# Antibody Replacements Against a Hypersensitive Response-Inducing Protein

The target is a hypersensitive response-inducing protein from Xylariales; the binder is an antibody Fv.

Target sequence: MKFFTAITLAASASAATLERKQEPSKAISEFKAACIPHSVRCQYSFTISSGGLPGSHCSAEALGGGNLPAIGDGKCEDNSAYTWGIVSTMQDGGMRFGVTYPLNSRSNITYCHQLPASDFVVDDNGSVQTQRYAGPTEFEIKWADC

Starting antibody, heavy and light chains: VH: QVQLQESGPGLVAPSQSLSITCTVSGFSLTFYAVNWVRQPPGKGLEWLGMINFLGTTSYNSALKSRLSISKDNSKSQVFLKMNSLHTDDTARYYCARSDKRGMDYWGQGTTLTVSS VL: DIVLTQSPASLSASVGETVTITCRASGNIRDFLAWYQQKQGKSPQLLVYSADSLADGVPSRFSGSGSGTQYSLKINSLQPEDFGSYYCQHNFLDPWTFGGGTKLEIK

Backbone model:
Amino acid sequence: MKFFTAITLAASASAATLERKQEPSKAISEFKAACIPHSVRCQYSFTISSGGLPGSHCSAEALGGGNLPAIGDGKCEDNSAYTWGIVSTMQDGGMRFGVTYPLNSRSNITYCHQLPASDFVVDDNGSVQTQRYAGPTEFEIKWADC
Amino acid sequence: QVQLQESGPGLVAPSQSLSITCTVSGFSLTFYAVNWVRQPPGKGLEWLGMINFLGTTSYNSALKSRLSISKDNSKSQVFLKMNSLHTDDTARYYCARSDKRGMDYWGQGTTLTVSS
Amino acid sequence: DIVLTQSPASLSASVGETVTITCRASGNIRDFLAWYQQKQGKSPQLLVYSADSLADGVPSRFSGSGSGTQYSLKINSLQPEDFGSYYCQHNFLDPWTFGGGTKLEIK
């Protein structure tokens, strides 16, 4: 180390920046998650893209009984190789969201994002209560966040 | 406090199947991946596979046809199954939690001996 | 699959010396490389992740470096408790793999 204390911080940032310039990530837009009022069904939908271009549409409908259910084998539109899932993070009431892409016949890459409990609300629909996501509908998912 | 503990049969005959359970505490299987790693006596570490928070699995390429990893999030348990055992499968079997940093917490391991 | 080639396979050194262990990957692993220490009869312990970041509680005499396909673990001022085996491991694209290991003996 030389007499460049601020450069030491900049050197660490430069090394981290160099490594992170190519960090795998994807953009999520129009993210929606809600249980249908007066139904046992809940719905998820979103778009996943790279570089801001129009992306792949993904959705699922599942039985939840007013609570957003886990999805383990989520699909996207027919010409997309993406699969996705979402699970409740039982400790804090949020959900952990992931999208998986096959890189080749033996390898996958998964991009992850934590949806905090504070982004979920319960609507009172008379005799039933239904959960929905009320947080940001656009966010980044990152391989490094897995 | 993060802990992982393996529990297995100890001794198994060739051609039979292995089942090992990893019981975890101090973290959620909906947040972290769990890996299986083995070490034959006097030899190095060999990664067997993992199961991520979604239940997606990946496996060692050479062993994939004989391996199955599953979990039960509500019981905090991860399961390793290996079929068609050989004497070469004699090893200490570990489970280890991971995220993007690698395997930061390991169990003590359980020894499997495959012998007639 | 990515193959990690560790060298040397074994190494003897005196207390106070500096040693370097290398790990070469058969393909670019983008700094997703970890180093583990395993003492005799114990479980492995994470030393370094992301090529150059020390795990919590690891003494500063350990350092990792490298990029792309070439990585190193350096131990400055070797201590008696550093005796054991060292493994590199990549956690880039699955499947993950370990290096063959380096046994470090203290004279």

Every structure and every binding effect described here was computed, not measured. Residues are numbered sequentially along each chain shown.

## Round 1: heavy-chain D99Y

The first replacement turned heavy-chain D99, in CDR-H3, into tyrosine. Predicted binding was stronger than for the starting design, so D99Y was carried forward as the new parent. D99 had made only marginal contact with the target's C146, whereas Y99 packed against the target's R96. The pose shifted too, and heavy-chain R101 and light-chain F32 gained packing on W143 and A144 respectively. A likely reason is that an aromatic ring can lie favourably against a positively charged arginine, giving this position a contact it had lacked.

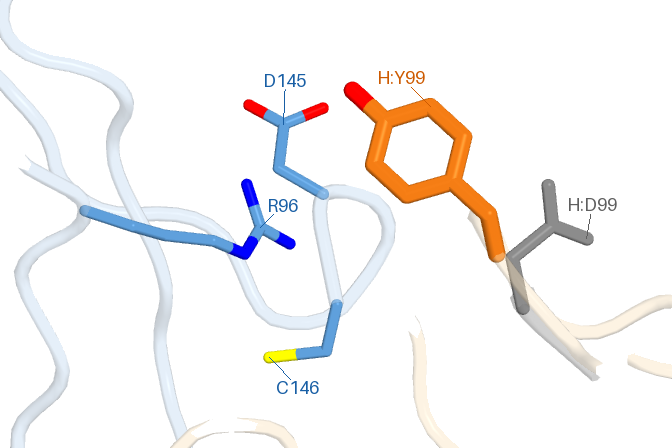
Close-up of heavy-chain D99Y with the target's R96, D145 and C146; the old side chain is gray, the new one orange and the target's residues blue. These views use one predicted model apiece and draw its polar contacts as dashes; the text follows the consensus of the predictions, so the two can differ.

## Round 2: light-chain F32R and L93G

Two light-chain residues changed together: F32 in CDR-L1 became arginine, and L93 in CDR-L3 became glycine. The pair was expected to reduce affinity, and the parent was kept. R32 still packed against the target's W143 and added P24, but lost A144. At position 93, leucine's packing on L103 and W143 dwindled to marginal contact. Glycine has no side chain to fill that space, which may have contributed, although the round cannot separate the two replacements.

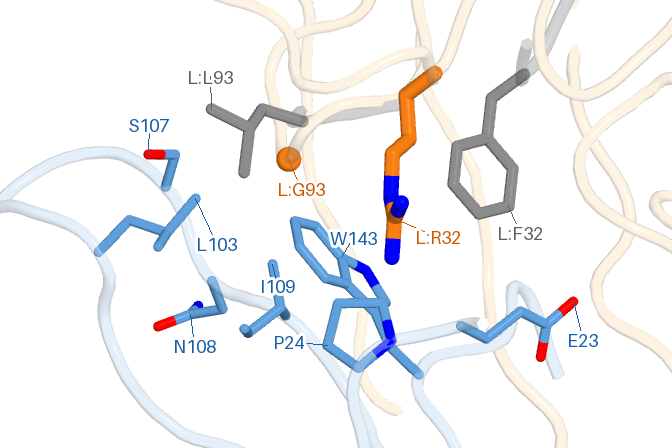
Close-up of light-chain F32R and L93G with the target's E23, P24, L103, S107, N108, I109 and W143.

## Round 3: heavy-chain T30W

Here heavy-chain T30, in CDR-H1, was replaced by tryptophan. Predicted binding was weaker, and the parent stayed as it was. T30 had packed against the target's V87 while its side chain hydrogen-bonded to the backbone of S88. W30 kept the V87 packing but not the hydrogen bond. Elsewhere, heavy-chain F53 lost its packing on F97, and R101 lost W143. The much larger side chain probably disturbed its surroundings without adding a lasting contact of its own.

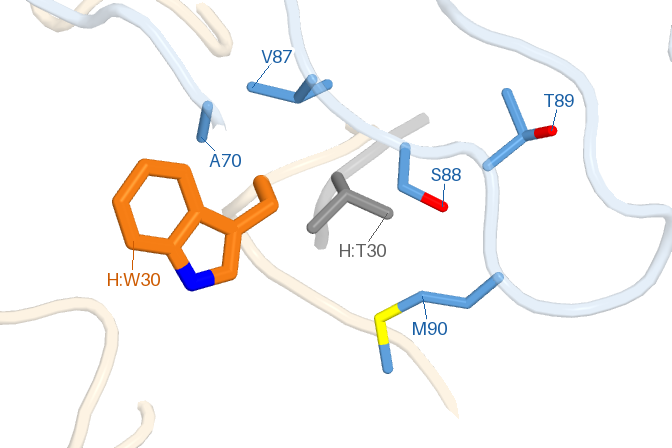
Close-up of heavy-chain T30W with the target's A70, V87, S88, T89 and M90.

## Round 4: heavy-chain T30E

The same threonine was next replaced by glutamate. This was expected to reduce affinity by a large margin, so the parent was unchanged. Both the packing on V87 and the hydrogen bond to the backbone of S88 disappeared, leaving E30 only marginally in contact with residues 87 to 90 of the target. A new hydrogen bond from light-chain D94 to the backbone of N108 did not make up for this. A plausible reason is that a charged side chain is poorly suited to a hydrophobic valine.

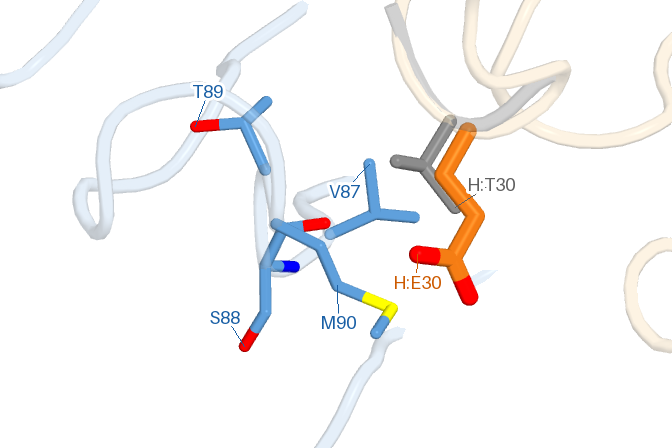
Close-up of heavy-chain T30E with the target's V87, S88, T89 and M90.

## Round 5: heavy-chain N52D and light-chain L93Y

This round combined heavy-chain N52D, in CDR-H2, with light-chain L93Y, in CDR-L3. Weaker binding was predicted, and the parent was retained. D52 formed a salt bridge with the target's R96, where N52 had made only marginal contact with T110. Meanwhile Y93 had no steady contact, and leucine's packing on L103 and W143 was gone. The antibody also adopted a different pose, so the outcome cannot be pinned on either replacement. It does show that one new salt bridge need not improve the whole.

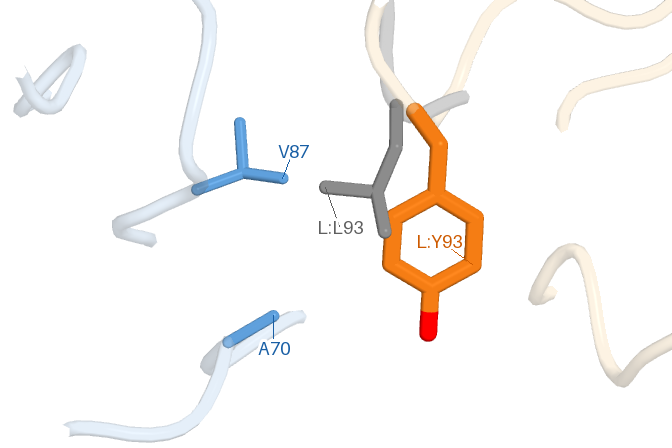
Close-up of light-chain L93Y with the target's A70 and V87, the old binder laid onto the new pose.

## Round 6: heavy-chain Y99K and light-chain R30F

Heavy-chain Y99 became lysine while light-chain R30, in CDR-L1, became phenylalanine. Predicted binding was far weaker, and the parent held its place. K99 gave up the packing on R96 and sat close to that arginine with the same positive charge, though it did pack against C146. Light-chain position 30 had only marginal contact with the target's Q22 before and after. Repulsion between like charges is a reasonable suspect, but R30F was present too and its share is unknown.

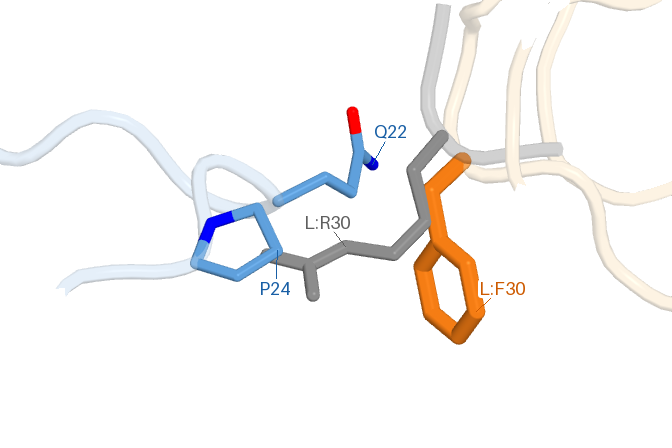
Close-up of light-chain R30F with the target's Q22 and P24.

## Round 7: light-chain F92Y and P95K

Two CDR-L3 replacements came together, F92Y and P95K. The combination was expected to enhance affinity and became the new parent. Y92 packed against the target's W143 just as F92 had, keeping an aromatic ring there. K95 made marginal contact with R106 and S107, where P95 had touched only S107. The pose shifted, but these contacts do not explain the gain, nor do they show which replacement mattered.

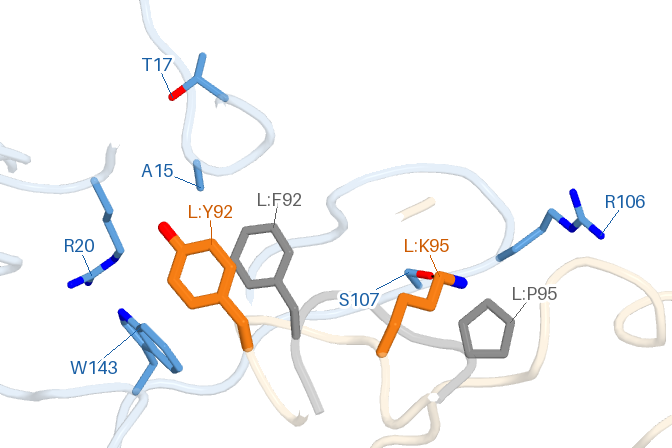
Close-up of light-chain F92Y and P95K with the target's A15, T17, R20, R106, S107 and W143.

## Round 8: heavy-chain R101H

In CDR-H3, heavy-chain R101 was replaced by histidine. Predicted binding was stronger, and R101H joined the parent. R101 had packed against the target's W143 and A144. H101 kept both, packed against E23 and hydrogen-bonded to it, and made a backbone hydrogen bond to D145. Heavy-chain F53 and Y59 also gained backbone hydrogen bonds, to C146 and R106. Histidine is both aromatic and polar, which may suit a spot where a tryptophan lies near a glutamate.

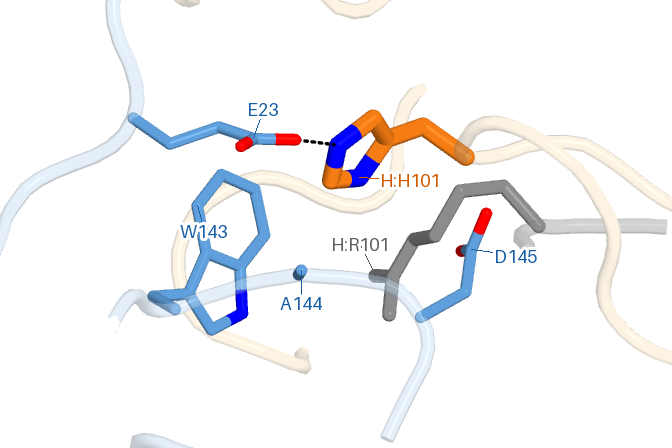
Close-up of heavy-chain R101H with the target's E23, W143, A144 and D145.

## Round 9: heavy-chain F31Q and L54R

Heavy-chain F31, in CDR-H1, became glutamine, and L54, in CDR-H2, became arginine. The pair was expected to reduce affinity greatly, so the parent remained. F31 had packed against the target's T89, R96 and Q114, and L54 against G85 and G98. The model gave no trustworthy placement for the variant, so its new contacts cannot be read. Exchanging two hydrophobic side chains for polar or charged ones probably cost packing, but the two effects cannot be told apart.

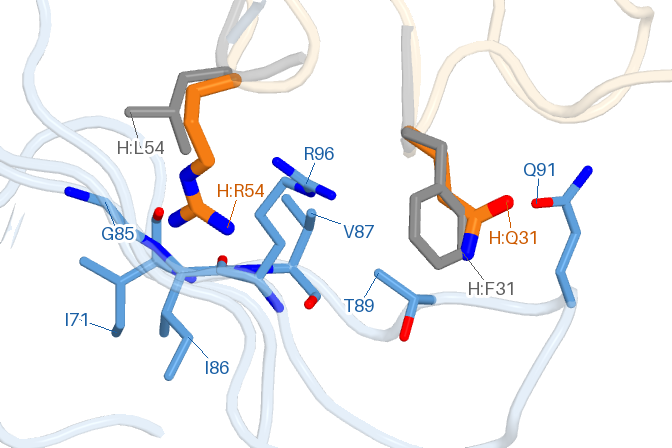
Close-up of heavy-chain F31Q and L54R with the target's I71, G85, I86, V87, T89, Q91 and R96, the variant laid onto the earlier design's pose.

## Round 10: heavy-chain H101R and light-chain S53N

Heavy-chain H101 went back to arginine, alongside light-chain S53N in CDR-L2. Predicted binding was weaker, and the parent kept histidine. R101 still packed against the target's W143 and A144 but lost every contact with E23 and the backbone hydrogen bond to D145. S53 had made only marginal contact with K21, and N53 had none that lasted. The loss of histidine's extra contacts is the likelier cause, though S53N may have played a part.

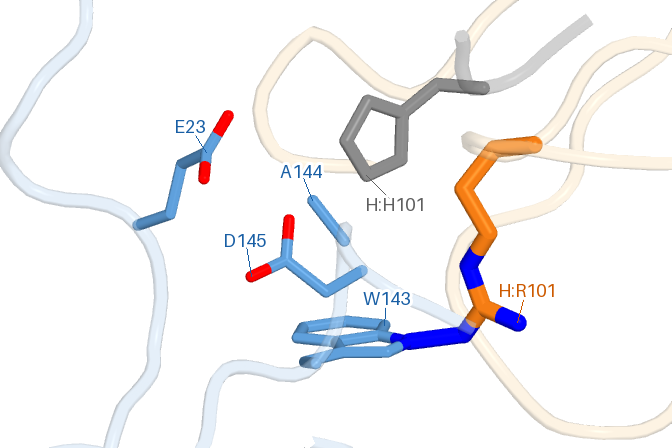
Close-up of heavy-chain H101R with the target's E23, W143, A144 and D145.

## Round 11: heavy-chain F53G

Heavy-chain F53, in CDR-H2, was cut back to glycine. Far weaker binding was predicted, and the parent was not replaced. F53 had packed against the target's V87, R96, F97, C112 and C146, and its backbone had hydrogen-bonded with that of C146. No reliable pose emerged for the variant. Glycine cannot supply the large hydrophobic surface of phenylalanine, which probably accounts for much of the loss.

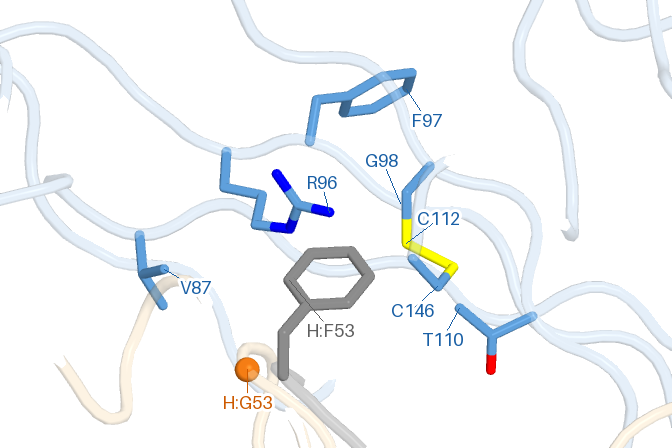
Close-up of heavy-chain F53G with the target's V87, R96, F97, G98, T110, C112 and C146.

## Round 12: heavy-chain T30H and light-chain D52Q

Heavy-chain T30 became histidine, and light-chain D52, in CDR-L2, became glutamine. Together they were expected to reduce affinity sharply, and the parent stood. T30's packing on V87 faded to marginal contact. D52 had formed salt bridges with the target's R20 and K21, and Q52 made no steady contact. Uncharged glutamine cannot form a salt bridge, a likely part of the cost, but the round does not isolate it.

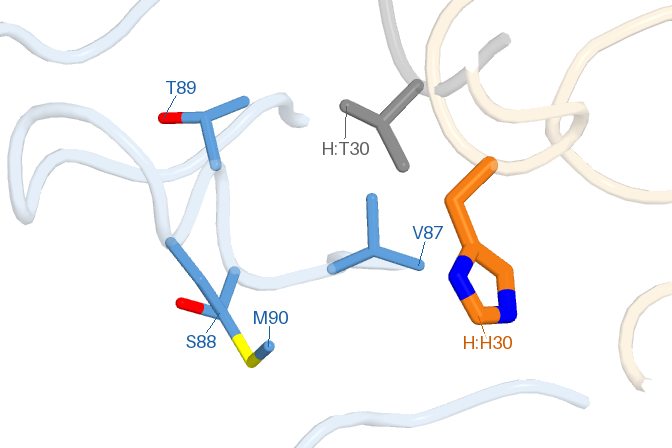
Close-up of heavy-chain T30H with the target's V87, S88, T89 and M90.

## Round 13: light-chain R30I

Light-chain R30 was replaced by isoleucine, this time with no other change. Predicted binding was far weaker, and the parent was kept. In this parent, R30's side chain hydrogen-bonded to the backbone of the target's E19, and its backbone paired with that of K21. I30 retained only marginal contact with E19 and Q22. Isoleucine's side chain cannot hydrogen-bond, which probably explains part of the loss.

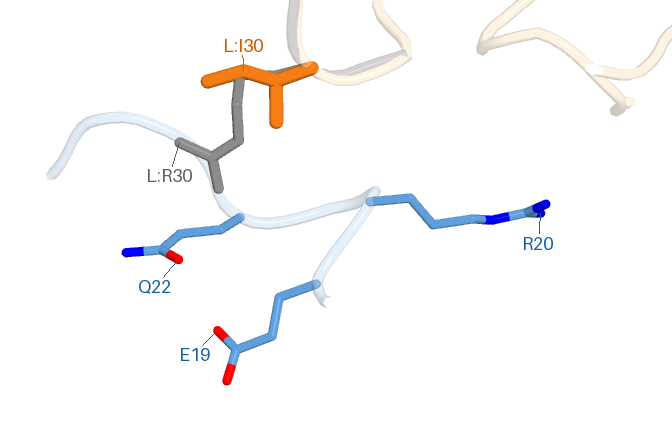
Close-up of light-chain R30I with the target's E19, R20 and Q22, the old binder laid onto the new pose.

## Round 14: heavy-chain F27L and H101Y

Heavy-chain F27L, in CDR-H1, was paired with H101Y, in CDR-H3. The result was a large predicted drop in affinity, and the parent was left unchanged. Y101 kept the hydrogen bond to the target's E23 and the packing on A144, but lost the packing on E23 and W143 and the backbone bond to D145. Position 27 made marginal contact with Q91 either way. The visible losses therefore centre on position 101, without proving F27L harmless.

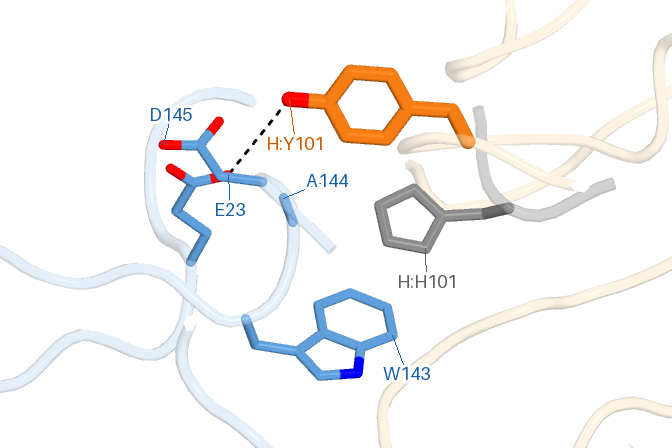
Close-up of heavy-chain H101Y with the target's E23, W143, A144 and D145.

## The best design

The best design was the parent set in round 8, carrying heavy-chain D99Y and R101H with light-chain F92Y and P95K. Its predicted binding was far stronger than that of the starting antibody.

Final antibody, heavy and light chains: VH: QVQLQESGPGLVAPSQSLSITCTVSGFSLTFYAVNWVRQPPGKGLEWLGMINFLGTTSYNSALKSRLSISKDNSKSQVFLKMNSLHTDDTARYYCARSYKHGMDYWGQGTTLTVSS VL: DIVLTQSPASLSASVGETVTITCRASGNIRDFLAWYQQKQGKSPQLLVYSADSLADGVPSRFSGSGSGTQYSLKINSLQPEDFGSYYCQHNYLDKWTFGGGTKLEIK

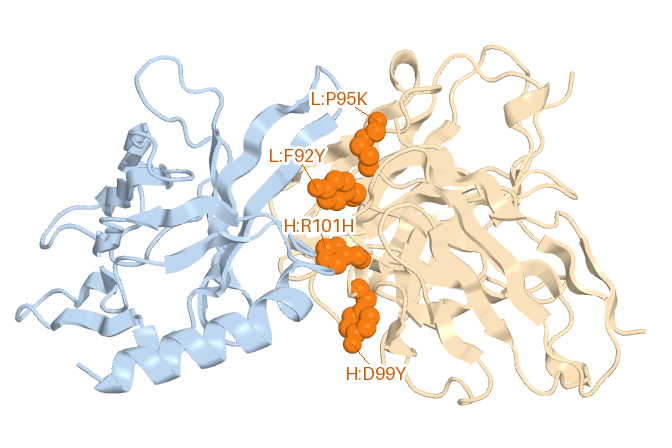
The whole final complex, target pale blue and binder pale orange, with the side chains that differ from the start as orange spheres.

## What this target wants from a binder

The predictions favor a hydrophobic heavy-chain centre. F53 is the clearest case, since its loss alone was costly; F31 and L54 probably belong with it, though they were tested only together. Beside them, position 30 favors small threonine: tryptophan and glutamate each weakened predicted binding, as did histidine in company with D52Q.

In CDR-H3, histidine at 101 is favored for reaching E23, W143 and D145 together. At 99, tyrosine was preferred to aspartate, and lysine looks unwise near R96. Yet Y99 had no steady contact in the final model, so its benefit is only partly explained.

On the light chain, R30 should stay, and D52 appears valuable opposite the basic R20 and K21. An aromatic residue at 92 suits W143, and leucine at 93 seems better than glycine or tyrosine, though both were tested alongside other replacements. The things to avoid are lost hydrophobic bulk at the centre, oversized or charged side chains at heavy-chain 30, and trust in a single new salt bridge to improve binding.